# Shaping a nanobody against methionine–tRNA ligase

An arginine stands out on one surface of methionine–tRNA ligase, the target here. Its long, positively charged side chain can take part in both packing and salt bridges, and its neighbours include lysines, glycines and hydrophobic residues.

Target sequence: MEEKALIGIEDFLKVDLRVAKVLSAERVEGSEKLLKLTLSLGDEERTVVAGIAKYYTPEELVGKKIVIVANLKPRKIFGIESQGMILAASDGENLSVIVPDRDVKEGAKLS

Starting nanobody: EVQLVESGGGLVQAGGSLRLSCVASGIDSLDDMLAWYRQPPGNERDWVATIYGDVKAYADSVKGRFTVSRDNAKNTLYLQMNSLEPEDTATYYCWDSELIIWGQGTLVTVSS

A model of the two together, with the target as the first chain:
């Protein structure tokens, strides 16, 4: 078993995890990898860029409630300012976005 | 196209050294957290090293032999591999967790 660093709860609390609703999704022109997502947290909207285009079409993402990290420093990717990251699970060949099991309001905090 | 491109792989004898590079393009700056993984022939990808800000972490199997570093001016992540062993033979990938993208990989073969 590989050694893994333990963290205290205070480190976990630094990460602002939220449920966000996908308001729109579109392919990034000139990229086969990137989707541009417009997300609602209820009280604000933001743009997140993610390399999931080979796994998801824009159409199947619109209306989904997904989990994001809401407090990352913005980063410009292919000319687009990205304001967070999505959570996804990958087992090498498959990738799945992370969604609430039961319906919750957009903007809900994860703990 | 946004890309992570690894280079520096090759054939080396046991005890040798290699320096791998991962260059990011289509991105203004490297992610704060970047990682190296490797996939030995016929096996799953294994974590090798992570750099986050100034903090570096390594798998037990490579501690003391491998060093991860970066040069933000060149948008480049490095892996310095010393004292290579045949068990280090693998395709090495860099990983950007924010974008959920992998590089294409660079093959390292360590012969005895």
């Amino acid at each position: 078993m590989e050694e893994k660093a333990l963290i205290g709860i205070e480190d976990f609390l630094k990460v602002d995890l939220r449920v966000a609703k996908v308001l729109s999704a579109e392919r990034v022109e000139g990229s086969e990898k990137l989707l541009k997502l417009t997300l609602s947290l209820g009280d604000e909207e933001r743009t997140v860029v993610a390399g999931i285009a080979k796994y998801y079409t824009p159409e199947e993402l619109v209306g989904k409630k997904i989990v994001i990290v809401a407090n990352l420093k913005p980063r410009k990717i292919f000319g687009i300012e990205s304001q967070g990251m999505i959570l996804a699970a990958s087992d090498g060949e498959n990738l799945s976005v992370i969604v609430p099991d039961r319906d919750v309001k957009e903007g809900a905090k994860l703990s | 196209e946004v890309q992570l491109v690894e280079s520096g792989g090759g054939l080396v004898q046991a005890g040798g050294s290699l320096r791998l590079s991962c260059v990011a393009s289509g991105i203004d700056s490297l992610d704060d957290m970047l990682a190296w993984y490797r996939q030995p022939p016929g096996n799953e990808r294994d974590w090798v090293a992570t750099i986050y800000g100034d903090v570096k972490a390594y798998a037990d199997s490579v501690k003391g032999r491998f060093t991860v570093s970066r040069d933000n001016a060149k948008n480049t992540l490095y892996l310095q591999m010393n004292s290579l062993e045949p068990e280090d033979t693998a395709t090495y990938y860099c990983w950007d967790s924010e974008l959920i993208i992998w590089g294409q990989g660079t093959l390292v073969t360590v012969s005895s």

All structures and binding outcomes below came from prediction, and none was measured. Numbering runs sequentially along each chain rather than by an antibody scheme, and every mutation was in the binder.

## Design 1: D28K and L99Q

The predicted binding outcome for D28K with L99Q, compared with the start, was a loss. The mutations reversed a charge in CDR1 and made a hydrophobic CDR3 residue polar. Neither nanobody could be placed reliably on the target, so contacts offered no explanation. The start remained the running best.

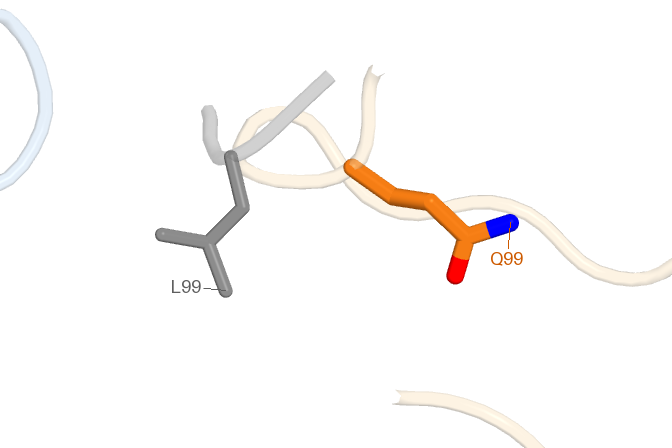
L99Q, with the old binder laid onto the new pose, the old side chain gray and the new orange; target residues, blue in close-ups, are too distant to appear. In every panel, a dashed line is a polar contact in that particular model; the discussion ignores those that don't recur across predictions.

## Design 2: E98Y and I100L

The E98Y, I100L variant showed improved predicted binding and became the running best. A credible pose emerged, with CDR3 covering two patches. Binder Y98 lay against target L72, R75, I77, S82, G84 and M85, hydrogen-bonding to S82 and the G84 backbone. Binder L100 nestled among target I52, I86, A88 and L95. Both plausibly suited these largely nonpolar surroundings, though neither could be credited alone.

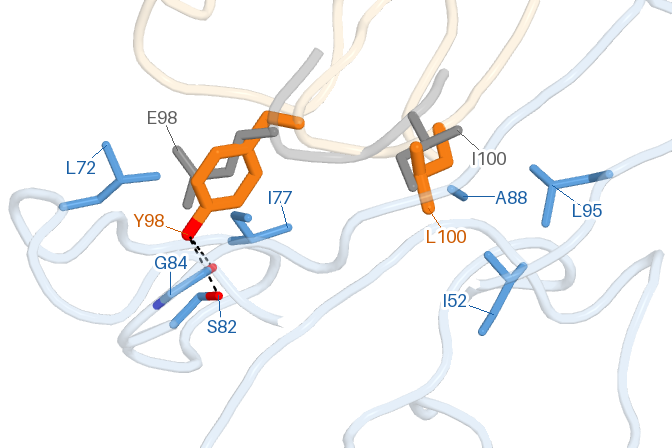
E98Y and I100L with target I52, L72, I77, S82, G84, A88 and L95.

## Design 3: D28E and L100M

Computed against the running best, D28E with L100M came out negative for binding. The longer E28 rested on target K76, which D28 had only grazed. M100 kept target I52, A88 and L95 but lost I86. Branched leucine may have fitted that patch better than flexible methionine, although either mutation could have been responsible.

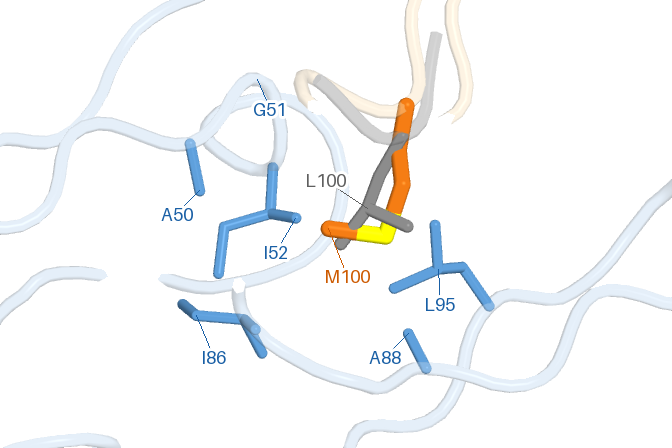
L100M with target A50, G51, I52, I86, A88 and L95.

## Design 4: I27T and S29D

I27T and S29D produced predicted binding roughly equivalent to the running best and were not kept. In CDR1, T27 brushed target K76 and I77 instead of R75. D29 retained serine's backbone hydrogen bond to target R75 and added a salt bridge. Charges must shed water to pair, which may explain why the bridge brought no net benefit.

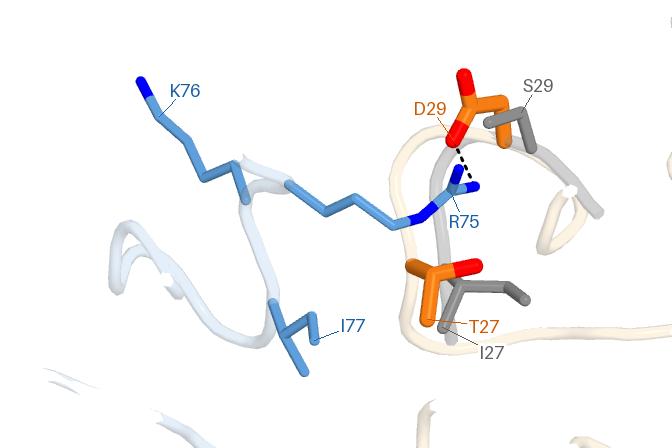
I27T and S29D with target R75, K76 and I77.

## Design 5: L99V and L100F

Modelling placed L99V with L100F about level with the running best, which stayed. V99 preserved the backbone hydrogen bond to target G51 and the contact with I77, while the larger F100 added target A50. Elsewhere, binder G26 gained a backbone bond to target F78, but binder S29 and Y98 lost bonds to target R75 and S82, respectively. These shifts may have cancelled.

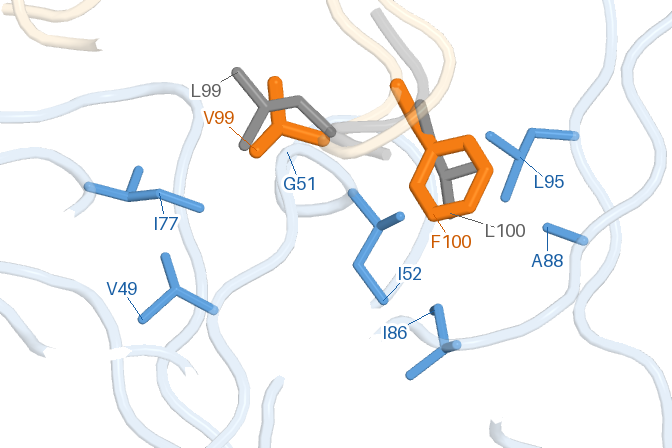
L99V and L100F with target V49, G51, I52, I77, I86, A88 and L95.

## Design 6: S97W and Y98N

The S97W, Y98N change seemed to hurt predicted binding. No reliable pose remained. Binder S97 had only skimmed target M85, whereas Y98 had filled the patch around target L72, I77 and M85. Asparagine probably could not replace that ring, though the bulk of W97 may also have interfered.

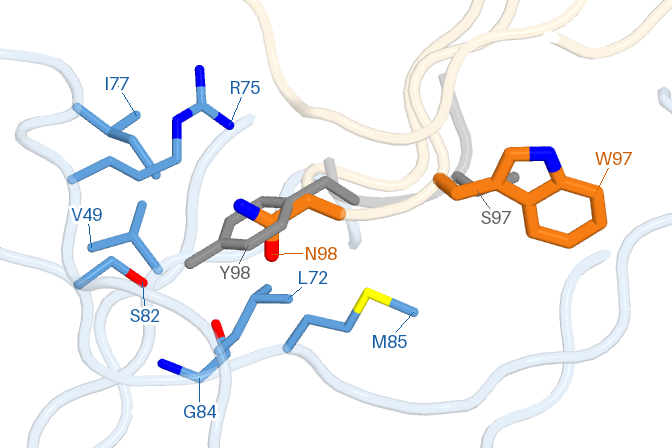
S97W and Y98N with target V49, L72, R75, I77, S82, G84 and M85.

## Design 7: D32W and L99V

For D32W with L99V, the predicted outcome against the running best was a gain, and both were carried forward. In CDR1, D32 had made no lasting contact, while W32 leaned on target L72 and R75. V99 kept target G51 and I77 and added A50, and binder D96 gained a salt bridge to target R75. Tryptophan's broad face plausibly suited the arginine, but its contribution was not isolated.

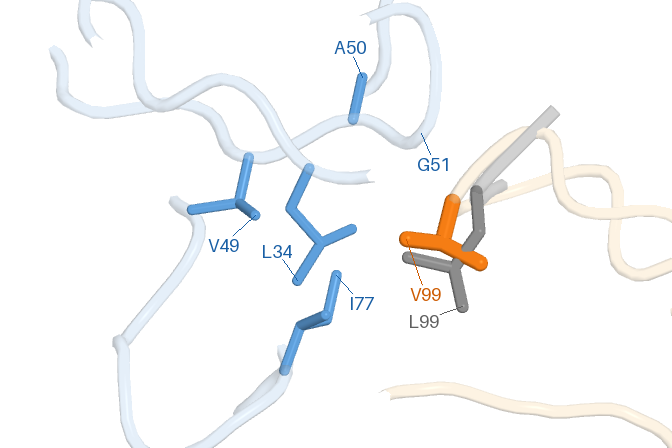
L99V with target L34, V49, A50, G51 and I77.

## Design 8: W32D and V99I

The W32D, V99I variant showed essentially unchanged predicted binding and was set aside. D32 replaced tryptophan's packing with a salt bridge to target R75, while binder D96 lost its own. I99 held target G51 and I77 but not A50. In this pairing, at least, tryptophan appeared dispensable.

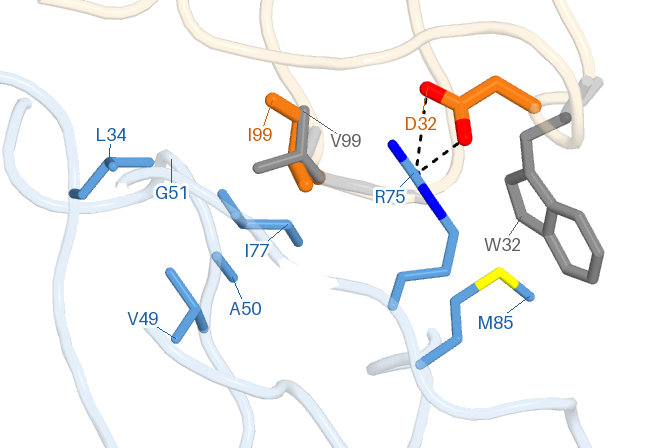
W32D and V99I with target residues including A50, G51, R75 and I77.

## Design 9: L30G and Y52A

L30G with Y52A, computed against the running best, was positive for binding, and both were adopted. Neither position, in CDR1 and CDR2 respectively, touched the target steadily before or after. Binder I27 now met target I77, and the backbone bond to target R75 passed from binder S29 to D28. Smaller side chains may have let CDR1 settle differently.

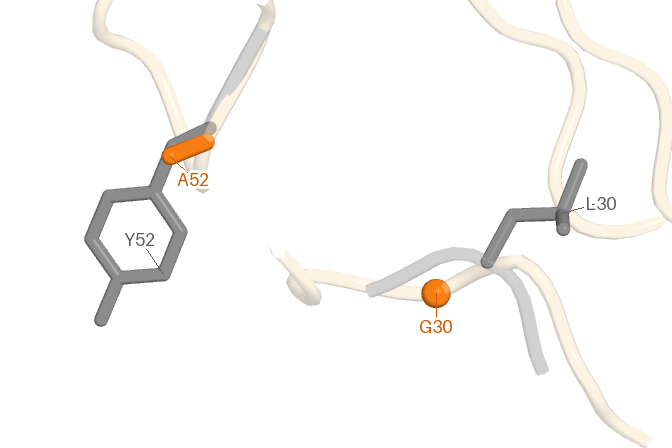
L30G and Y52A, with no target residue near enough to draw.

## Design 10: I101N

Compared with the running best, I101N produced much looser predicted binding. In CDR3, I101 had rested on target G51, whereas N101 only grazed target K33. Binder V99 also lost target A50. Glycine leaves its backbone open to close packing, and a hydrophobic side chain probably covered it better than a water-seeking amide.

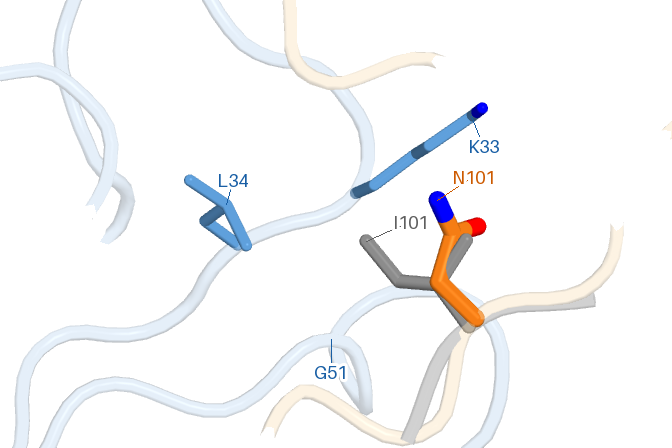
I101N with target K33, L34 and G51.

## Design 11: S29I

Prediction placed S29I above the running best, which it replaced. Serine and isoleucine alike made only glancing contact with target R75. Elsewhere, binder Y98 regained a hydrogen bond to target S82, and binder V2 left target K33. The direct contacts did not explain the gain, though a branched residue might have restrained CDR1.

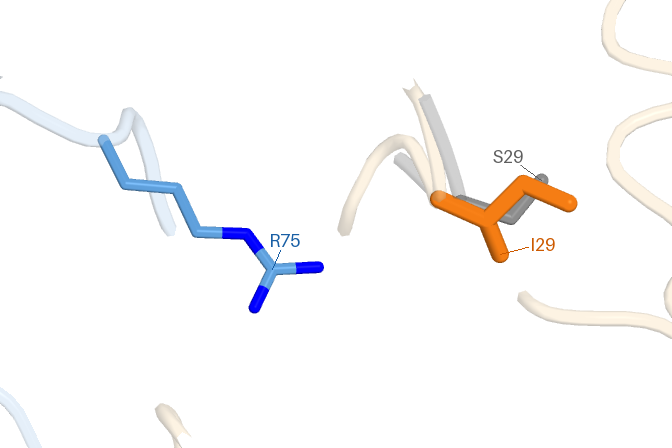
S29I beside target R75.

## Design 12: W32E and S97F

The W32E, S97F change appeared to weaken modelled binding. W32 had spread across target K73, P74 and R75, while E32 reached only R75, albeit with a salt bridge. F97, like serine, scarcely met target M85. Binder Y98 lost a hydrogen bond to target S82, and binder V99 and I101 lost some packing. The new charge pair apparently did not offset these losses.

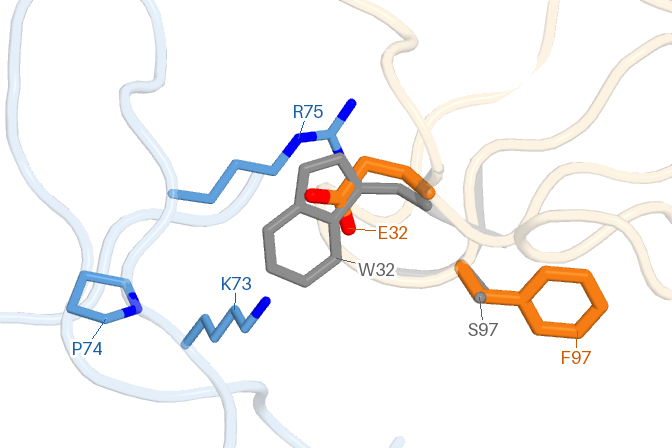
W32E and S97F with target K73, P74 and R75.

## Design 13: S97F

The predicted outcome for S97F alone was a wash, so the running best kept serine. The ring still only skimmed target M85. Binder V2 gained target K33, while binder V99 and I101 lost packing. This pointed to W32E as the likelier liability in the previous design.

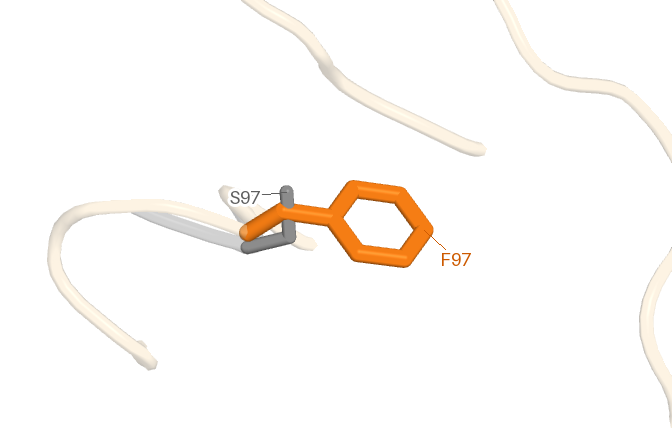
S97F, with no target residue close enough to appear.

## Design 14: Y98V and V99N

The Y98V, V99N variant showed greatly reduced predicted binding. V98 retained only target M85, giving up tyrosine's other packing and its hydrogen bonds. N99 kept target G51 and I77 and hydrogen-bonded to R75, but lost A50. The vacated tyrosine patch was a plausible cause, although a polar residue at 99 may have contributed.

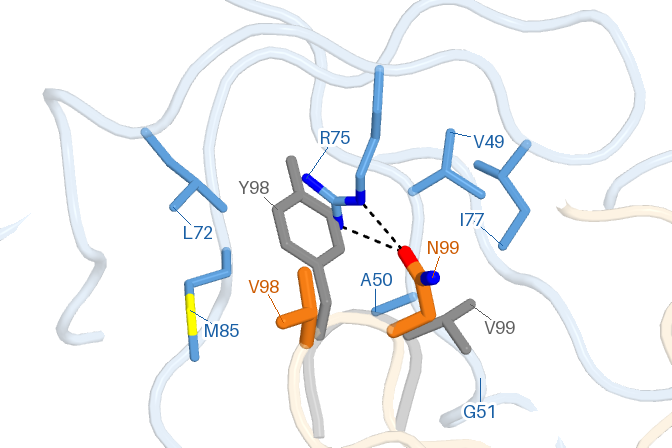
Y98V and V99N with target V49, A50, G51, L72, R75, I77 and M85.

## Design 15: V99Y

The computed result for V99Y versus the running best was negative for binding. Y99 kept target G51 and I77 and traded A50 for V49 and R75. Meanwhile binder Y98 lost target I77, and binder G26 lost its backbone bond to target F78. Since leucine, valine and isoleucine had all been accommodated, the ring probably crowded its neighbours.

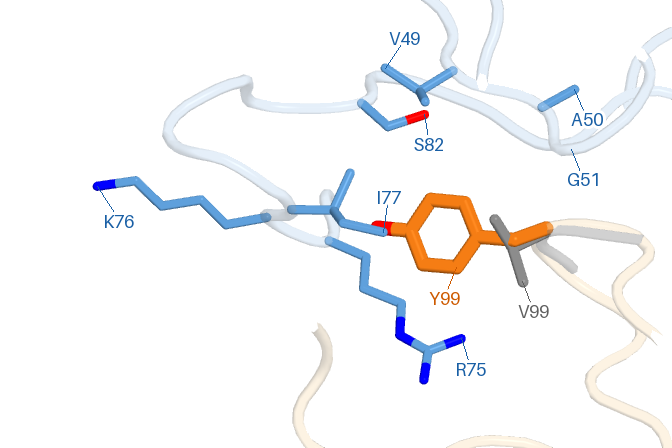
V99Y with target V49, A50, G51, R75, K76, I77 and S82.

## Design 16: D28W and Y98K

D28W and Y98K produced far looser predicted binding than the running best. The nanobody could no longer be positioned with confidence. D28 had made a backbone hydrogen bond to target R75, and Y98 had lain against that same arginine. Lysine at 98 would remove the ring and bring like charges together, though W28 could also have been disruptive.

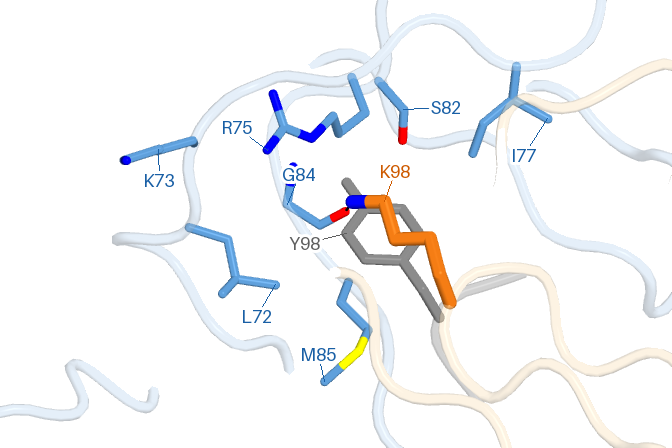
Y98K with target L72, K73, R75, I77, S82, G84 and M85.

## Design 17: I27E and I29L

Modelling put I27E with I29L below the running best. Position 27 exchanged nonpolar contact with target I77 for a salt bridge to R75, which L29, like I29, merely brushed. The exchange may have been unfavourable, or leucine may have lacked isoleucine's indirect benefit.

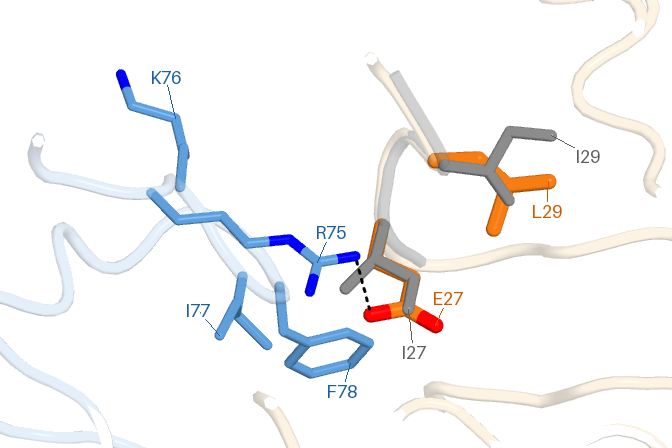
I27E and I29L with target R75, K76, I77 and F78.

## Design 18: D31E and W32E

The D31E, W32E change seemed to harm predicted binding. Neither acid at 31 held a steady target contact. E32 again formed a salt bridge to target R75 while losing K73 and P74, and binder Y98 again lost a bond to target S82. The repetition strengthened the case against glutamate at 32, although the tolerated aspartate in design 8 argued against charge alone as the reason.

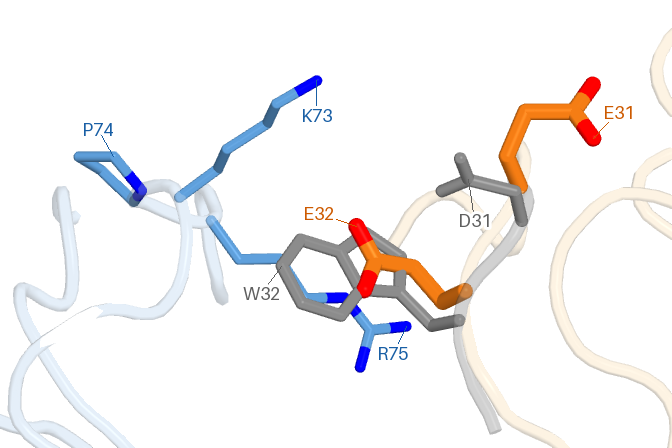
D31E and W32E with target K73, P74 and R75.

## What this target wants from a binder

The overall best was design 11, carrying S29I, L30G, D32W, Y52A, E98Y, L99V and I100L. Its interface was confidently modelled, and its predicted binding was far better than that of the start.

Final sequence: EVQLVESGGGLVQAGGSLRLSCVASGIDIGDWMLAWYRQPPGNERDWVATIAGDVKAYADSVKGRFTVSRDNAKNTLYLQMNSLEPEDTATYYCWDSYVLIWGQGTLVTVSS

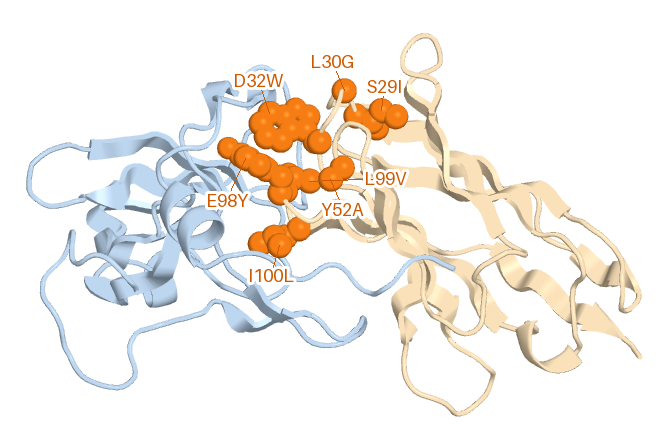
The whole final complex, with the target pale blue, the binder pale orange and side chains that differ from the start as orange spheres.

The predictions favored a largely hydrophobic CDR3 at the centre of the interface. Tyrosine at binder position 98 combined broad packing with hydrogen bonds to target S82 and G84. Position 99 suited an aliphatic side chain against target I77, with its backbone bonded to G51. Leucine at 100 covered target I52, A88 and L95, and phenylalanine was tolerated there alongside L99V. At 101, beside target K33 and G51, isoleucine was strongly preferred to asparagine.

Around this centre, binder W32 and D96 engaged target R75, while binder G26 and I27 met target F78 and I77. Framework residues E1, V2 and W102 extended the interface. The predictions also favored isoleucine at 29 and the small pair G30 and A52, despite little or no direct contact.

They disfavored a large ring at 99 and every design that replaced Y98 or put glutamate at 32, although those last two changes always came with another mutation. No design that introduced an acid to form a salt bridge with target R75 improved predicted binding, so preserving close packing around that arginine appeared the better choice.